A glutamate on a helix of the bleomycin resistance protein sat in the middle of the site for this 75-residue helical minibinder. Small hydrophobic side chains lay beside it, with more acidic residues toward the edges.

The target sequence was: MIHAAEDPALVPELLVTDTAKSIEFWCGLCGFRINYQRAHEGFAYISRGTAHVMLDQRGVGRDWITAPLERPFGRGINLQVTVPNLEPIIVSLREAGYPLFMAPETKWYRVSDVEEAGVQQFLVADPDGYLVRFQAPIDRRPFTGDVHAT

The binder started as: SEEEAAIFKKFYSRMTDEQKAEFKEALKEGDLGQMIFLLNQAAKDDRGKNSILVRALISDERGKELLDIMREILR

A model of the two together, with the target as the first chain:
Amino acid sequence: MIHAAEDPALVPELLVTDTAKSIEFWCGLCGFRINYQRAHEGFAYISRGTAHVMLDQRGVGRDWITAPLERPFGRGINLQVTVPNLEPIIVSLREAGYPLFMAPETKWYRVSDVEEAGVQQFLVADPDGYLVRFQAPIDRRPFTGDVHAT
Amino acid sequence: SEEEAAIFKKFYSRMTDEQKAEFKEALKEGDLGQMIFLLNQAAKDDRGKNSILVRALISDERGKELLDIMREILR
């Protein structure tokens, strides 16, 4: 079996105030792995499944900043991270006393004329305010909404 | 350092047998992310002490020293 080692085409890079605190959240609480780091630069490349994120400590290297950074960082963006199961992350956050931004909810989305897809999701802010939406698929069901009769 | 070693011993003693086995495998493989995950679970609300360990583990020189200390403790 040939294994292709490929990075995703899009990898968000988050400027963070303290890379160690970010690693505690992303890896320690949310189960991300550290693929590699450049410790002297305050840089870490992390992943969970196919979700890849770069953490870069502001003020250590070149900062591409469009306006002065104030918490919460990343205003207007949420990073959706699909996982097979929310429970391990929710338990980890709860045991650490780490608050959620939005409690778990179930949403059903129309994916065709005859089917809806269900997901469970919650939102949590990282230490700098970057919003993460952890989403897990649950099931599919028949769509029974409005259809035109002929 | 002695403080870091003491914190590690405390957290490791809180791990289940399964978690200890996972930690030893992560240490053998150099899987820092898994080590940090297991330490964080064992830390509970000891966030300040956990931060001391995580900051040491991810540094260049202190990280290598701490890994060697952990290997010796778990020998």

Nobody measured binding here, and every structure and outcome below came from computational prediction.

At the start, the binder's helix 4 met that glutamate, target E24, with a hydrogen bond from S51 and packing from V54. On the same helix, R55 formed a salt bridge with target D18 and leaned on A20, I58 covered target A20 and I23, and R47 rested against target A96. From binder helix 3, F37 lay over target G31, while N40 sat against target G28 and L29 and hydrogen-bonded to the G28 backbone. Each new design was compared with the best so far, which I'll call the working design.

Were the binder to take on L32D and G33D, the predicted result would be a large loss of binding. Both helix 3 positions had only grazed the target around I34, and the variant could not be placed reliably. Putting carboxylates beside a hydrophobic side chain may have been costly, particularly where glycine had needed no room, but the two effects were not separated.

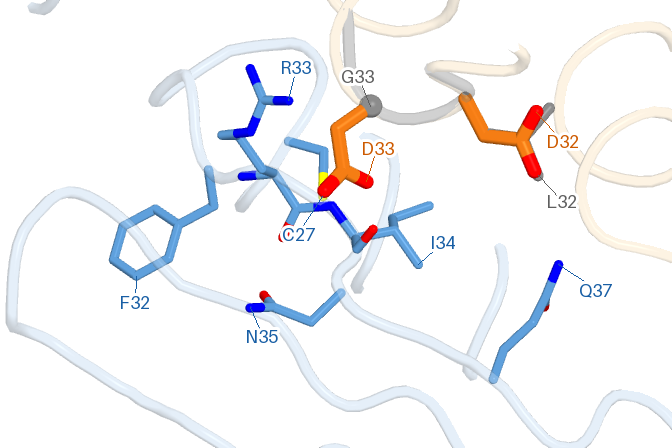
Binder G33D and L32D laid onto the earlier pose near target F32, R33, I34 and Q37, with old side chains gray, new ones orange and target residues blue. Each close-up shows one of several predicted models, with close polar atoms joined by dashes; the text goes by what most predictions agree on, which may be fewer bonds.

When Q41R and I58V were introduced, the computed verdict for binding was improvement. Binder Q41 in helix 3 had lacked a steady partner, whereas arginine formed a salt bridge with target E95. V58 covered target A20 and I23 as isoleucine had. The new charge pair seemed the likelier explanation, though neither substitution was tested alone. Both went into the working design.

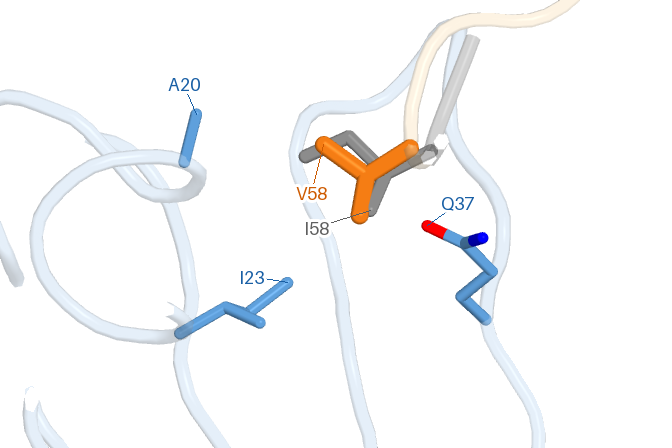
Binder I58V beside target A20, I23 and Q37.

In silico, V54S with V58W sharply lowered affinity for the target. Serine traded valine's packing against target E24 for a hydrogen bond, and tryptophan spread beyond target A20 and I23 to residues including Q37, A39 and F43. Elsewhere, binder D31 gained a salt bridge with target R33, and binder N50 lost a hydrogen bond to E24. The wider footprint did not rescue the pair, perhaps because nonpolar packing at position 54 mattered more.

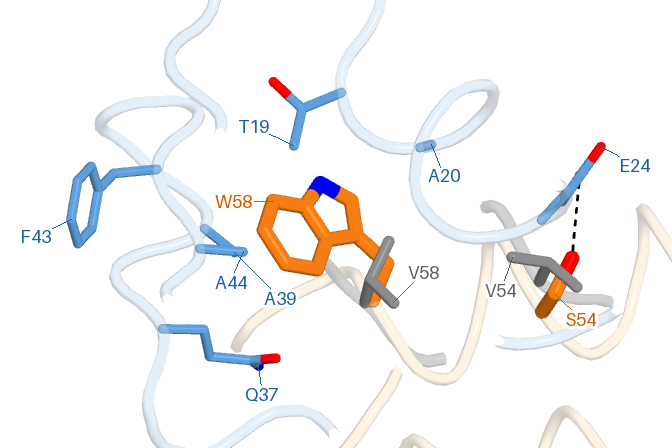
Binder V58W and V54S with target T19, A20, E24, Q37, A39 and F43.

Grafting L32A and V54Y onto the working design greatly loosened its modelled grip. Binder L32 had brushed target I34 and Q37, and V54 had rested against E24, but the variant gave no dependable pose. Tyrosine may have been too bulky for valine's spot, although trimming the leucine could also have contributed. Neither was kept.

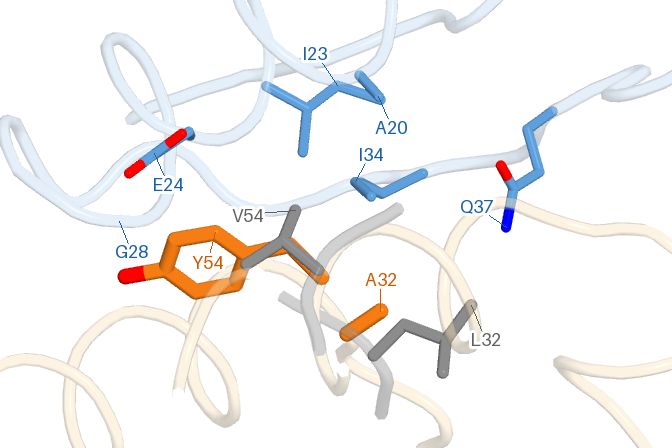
Binder V54Y and L32A near target I23, E24, I34 and Q37.

Introducing R47D and R55N decreased predicted affinity severely. In the working design, binder R47 formed a salt bridge with target E24, as R55 did with D18. With one charge reversed and the other removed, no convincing complex emerged, as might be expected when an acidic surface loses its positive partners. Both arginines stayed.

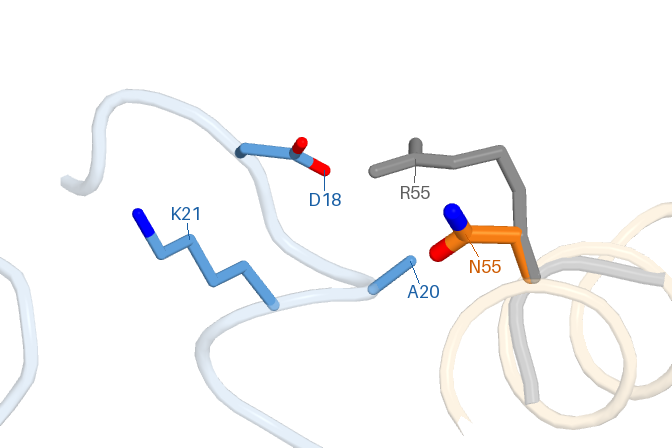
Binder R55N laid onto the earlier pose beside target D18, A20 and K21.

The complex with the K44N and R55Y variant was predicted to be far weaker than that with the working design. Binder K44, in a loop, had only skimmed target E95, while R55 had paired with D18 and lain against A20. The variant's position on the target was uncertain. Again positive charge had been removed near target carboxylates, a plausible cause that could not be assigned to either substitution alone.

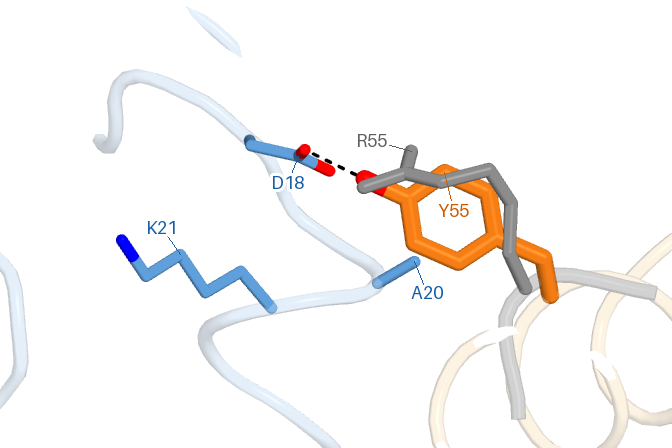
Binder R55Y with target D18, A20 and K21.

Had the binder taken on R41E and R47I, the expected result would have been a heavy loss of binding. These removed the arginines that bridged to target E95 and E24, respectively, and left no trustworthy pose. A glutamate at binder position 41 probably repelled its former partner, and isoleucine at 47 had no charge to offer. The working design stood.

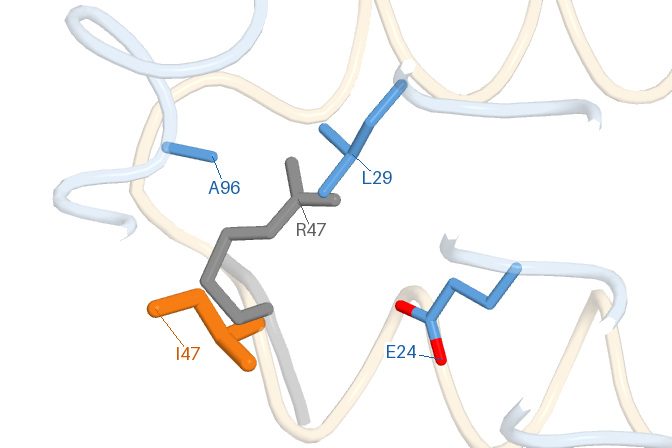
Binder R47I laid onto the earlier pose near target E24, L29 and A96.

With N40S and D45K introduced, the predicted verdict was a large improvement. Binder S40 still lay against target G28, though without asparagine's backbone hydrogen bond. In the loop, D45 had made no steady contact, whereas lysine reached target A96. Nearby, binder K44 gained a salt bridge with target E95 and R41 settled against S92, while binder N50 lost its hydrogen bond to E24. Swapping a negative charge for a positive one near target E95 may have helped the whole loop engage, although the serine's share was not isolated. Both substitutions were carried forward.

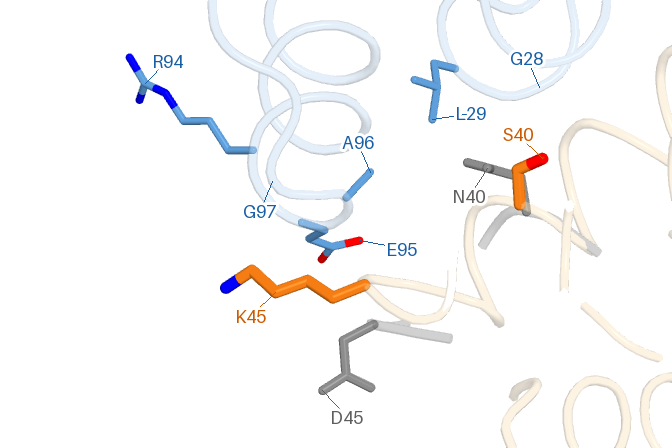
Binder N40S and D45K with target G28, L29, E95 and A96.

In silico, N50F raised affinity for the target. Binder N50 in helix 4 no longer had a stable contact, and phenylalanine lay against target E24. Glutamate has a short hydrocarbon stem beneath its charge, which may have suited a nonpolar neighbour. Binder S40 also gained a hydrogen bond to the target G28 backbone. Against that, binder K45 left target A96, R47 lost its hydrogen bond to the A96 backbone, and R55 came off target A20. N50F joined the working design.

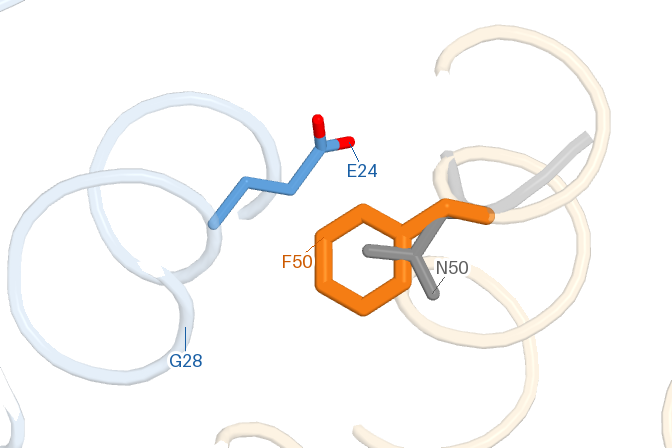
Binder N50F beside target E24 and G28.

Grafting R55K and V58W onto the working design left its predicted grip about the same. Lysine stayed near target D18 but lost arginine's salt bridge. Tryptophan again extended toward target Q37, A39 and F43, and binder I36 picked up target I23. Retaining a positive charge may have been enough at 55, or the two effects may have cancelled. The result also cast suspicion on V54S in the earlier tryptophan design, though the background had changed. The pair was not adopted.

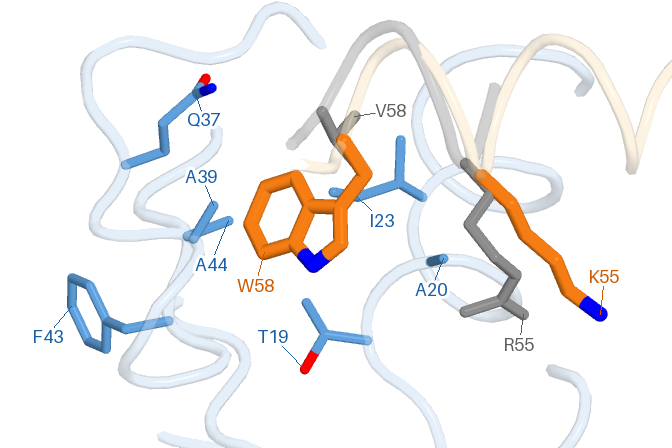
Binder V58W and R55K with target A20, I23, Q37, A39 and F43.

Introducing V58A left computed affinity essentially unchanged. Alanine hardly reached target A20 and I23, which valine had covered, but binder V54 now made contact with I23. That suggested position 58 was forgiving about size, possibly because its neighbour could fill in. Valine remained.

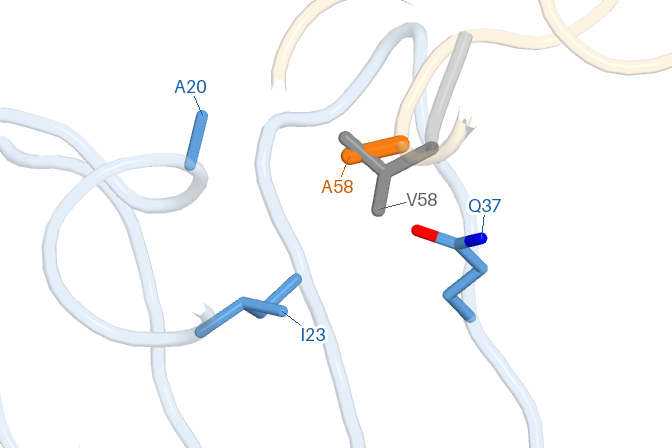
Binder V58A beside target A20, I23 and Q37.

The G33S and S40N variant was modelled to bind about as tightly as the working design. Where binder G33 had made only glancing contact, serine lay against target R33 and hydrogen-bonded to the I34 backbone. The restored N40 kept serine's interactions with target G28, adding packing against L29 and a hydrogen bond to S92, and binder R55 returned to target A20. These extra contacts brought no net benefit, and the pair was left out. Tolerance of the reversion hinted that D45K had mattered more than N40S.

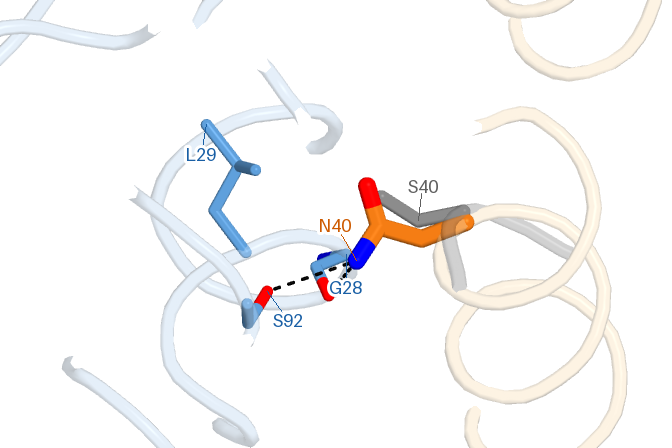
Binder S40N with target G28, L29 and S92.

Were the binder to take on F50R, the predicted result would be a loss of binding. Arginine replaced the ring's packing against target E24 with a salt bridge, and binder R55 regained target A20. However, binder S40 lost its hydrogen bond to target G28, and R47 came away from A96. An exposed salt bridge must compete with water, and here it seemed to be worth less than a nonpolar side chain. F50 stayed.

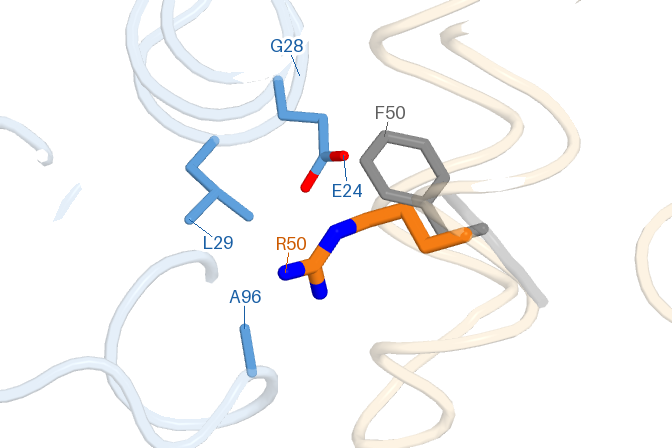
Binder F50R near target E24, G28, L29 and A96.

When L32K and D60S were introduced, the computed verdict was no real change. Binder L32 had by now been packing against target I34, which lysine merely brushed. Position 60 in helix 5 stayed at the fringe near target A39, and binder V58 gained a backbone hydrogen bond to target Q37. Both substituted positions looked peripheral enough to accept these polar residues, but neither change was kept.

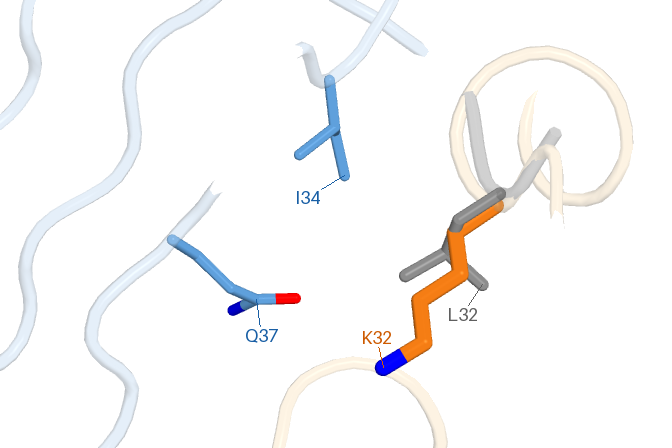
Binder L32K beside target I34 and Q37.

In silico, V54Q with S59W lowered affinity steeply. Binder V54 had sat against target E24, and the loop residue S59 had just reached A39. The variant had no reliable docking arrangement. The bulky tryptophan could have been responsible, but glutamine now joined serine and tyrosine as replacements for V54 found in much poorer designs, suggesting a need for a compact hydrophobe there.

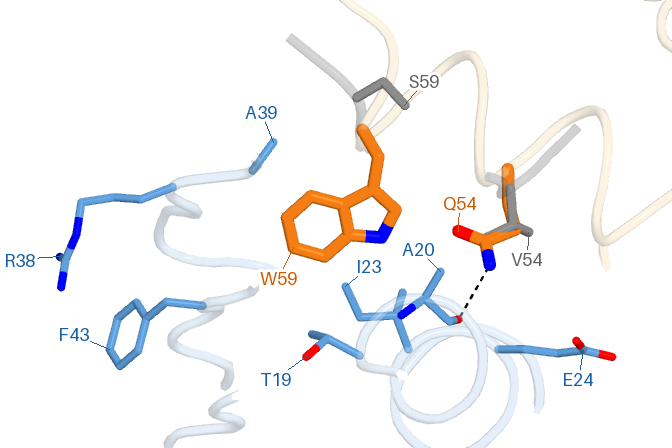
Binder S59W and V54Q with target A20, I23, E24, R38 and A39.

Grafting F50I onto the working design left its modelled grip roughly unchanged. Isoleucine made much lighter contact with target E24 than phenylalanine had, but binder R47 formed a salt bridge with that glutamate, and K45 and R55 regained target A96 and A20, respectively. Those adjustments may have compensated, so close packing by residue 50 itself did not appear essential. Phenylalanine was retained.

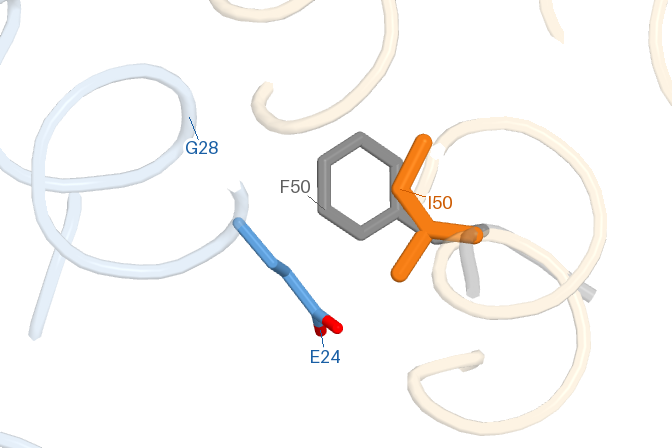
Binder F50I beside target E24 and G28.

Introducing K45H made no appreciable difference to predicted affinity. Binder K45 had been hovering near target residues R94 to G97, and histidine hydrogen-bonded to the E95 backbone. Since histidine is mostly neutral, the earlier gain may have owed more to removing aspartate than to adding a positive charge. The working design kept lysine.

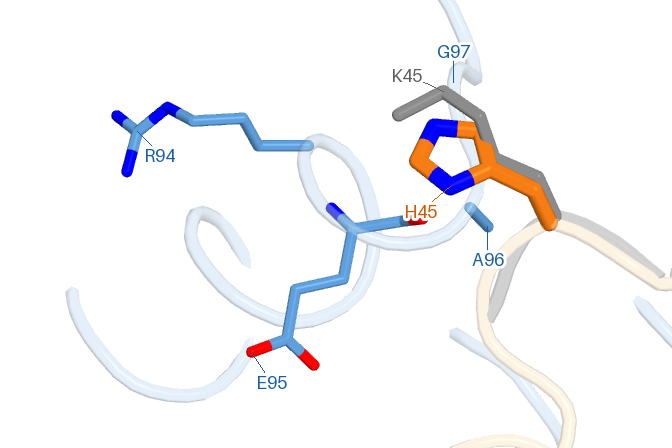
Binder K45H with target R94, E95, A96 and G97.

The complex with the F50M variant was predicted to be about as tight as that with the working design. Methionine lay against target E24 as the ring had, while binder R47 bridged to E24 and R55 regained target A20. Together with isoleucine, this suggested that hydrophobic character counted for more than aromaticity at position 50. The substitution was not carried forward.

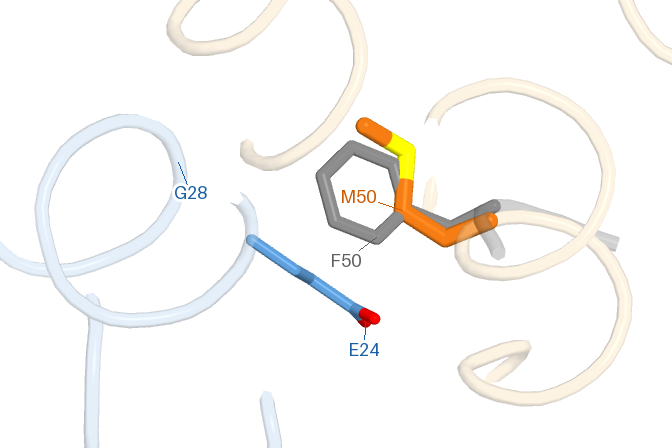
Binder F50M beside target E24 and G28.

Had the binder taken on F50E and R55L, the computed result would have been a major loss of binding. Binder F50 had covered target E24 and R55 had paired with D18, and without them no credible pose was found. Placing one glutamate against another while deleting a salt bridge offered a reasonable explanation, though the separate costs remained unknown.

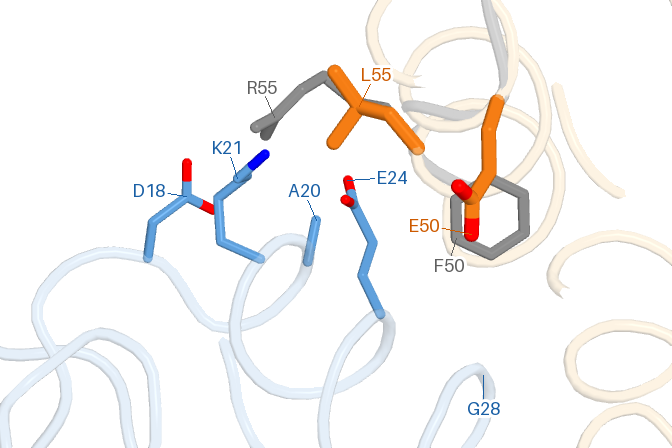
Binder R55L and F50E laid onto the earlier pose near target D18, A20, K21 and E24.

The best design overall carried N40S, Q41R, D45K, N50F and I58V. It had a confidently modelled interface and was predicted to bind far better than the starting design.

Its sequence was: SEEEAAIFKKFYSRMTDEQKAEFKEALKEGDLGQMIFLLSRAAKKDRGKFSILVRALVSDERGKELLDIMREILR

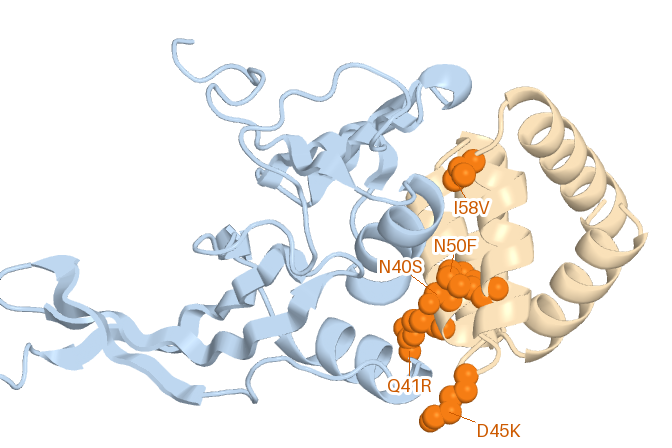
The whole final complex, with the target pale blue, the binder pale orange and the side chains that differ from the start as orange spheres.

What the predictions favored was nonpolar cover around target E24, flanked by positive charge. On binder helix 4, that meant a compact valine at 54 and a hydrophobe at 50, where phenylalanine, isoleucine and methionine did similarly well and arginine did worse. Between them, S51 hydrogen-bonded to target K21 and E24. At the flanks, binder R55 paired with target D18, K44 paired with E95, and R47 rested on A96. R41 arrived in a favorable design but held no steady contact in the final one.

Binder helix 3 supplied the rest, with L32 on target I34, I36 on C27, F37 on G31 and S40 at the G28 backbone. Binder I36, F37 and S51 were never varied, so their preferences remained untested. There appeared to be room for serine or asparagine at 40, lysine or histidine at 45, and hydrophobes of different sizes at 58 over target A20 and I23.

The predictions disfavored designs that put acidic residues toward this site, stripped the positive charge from binder positions 41, 44, 47 or 55, or replaced V54 with something polar or bulky, although those warnings all came from paired substitutions. They favored keeping that charge pattern and nonpolar center over simply adding contacts.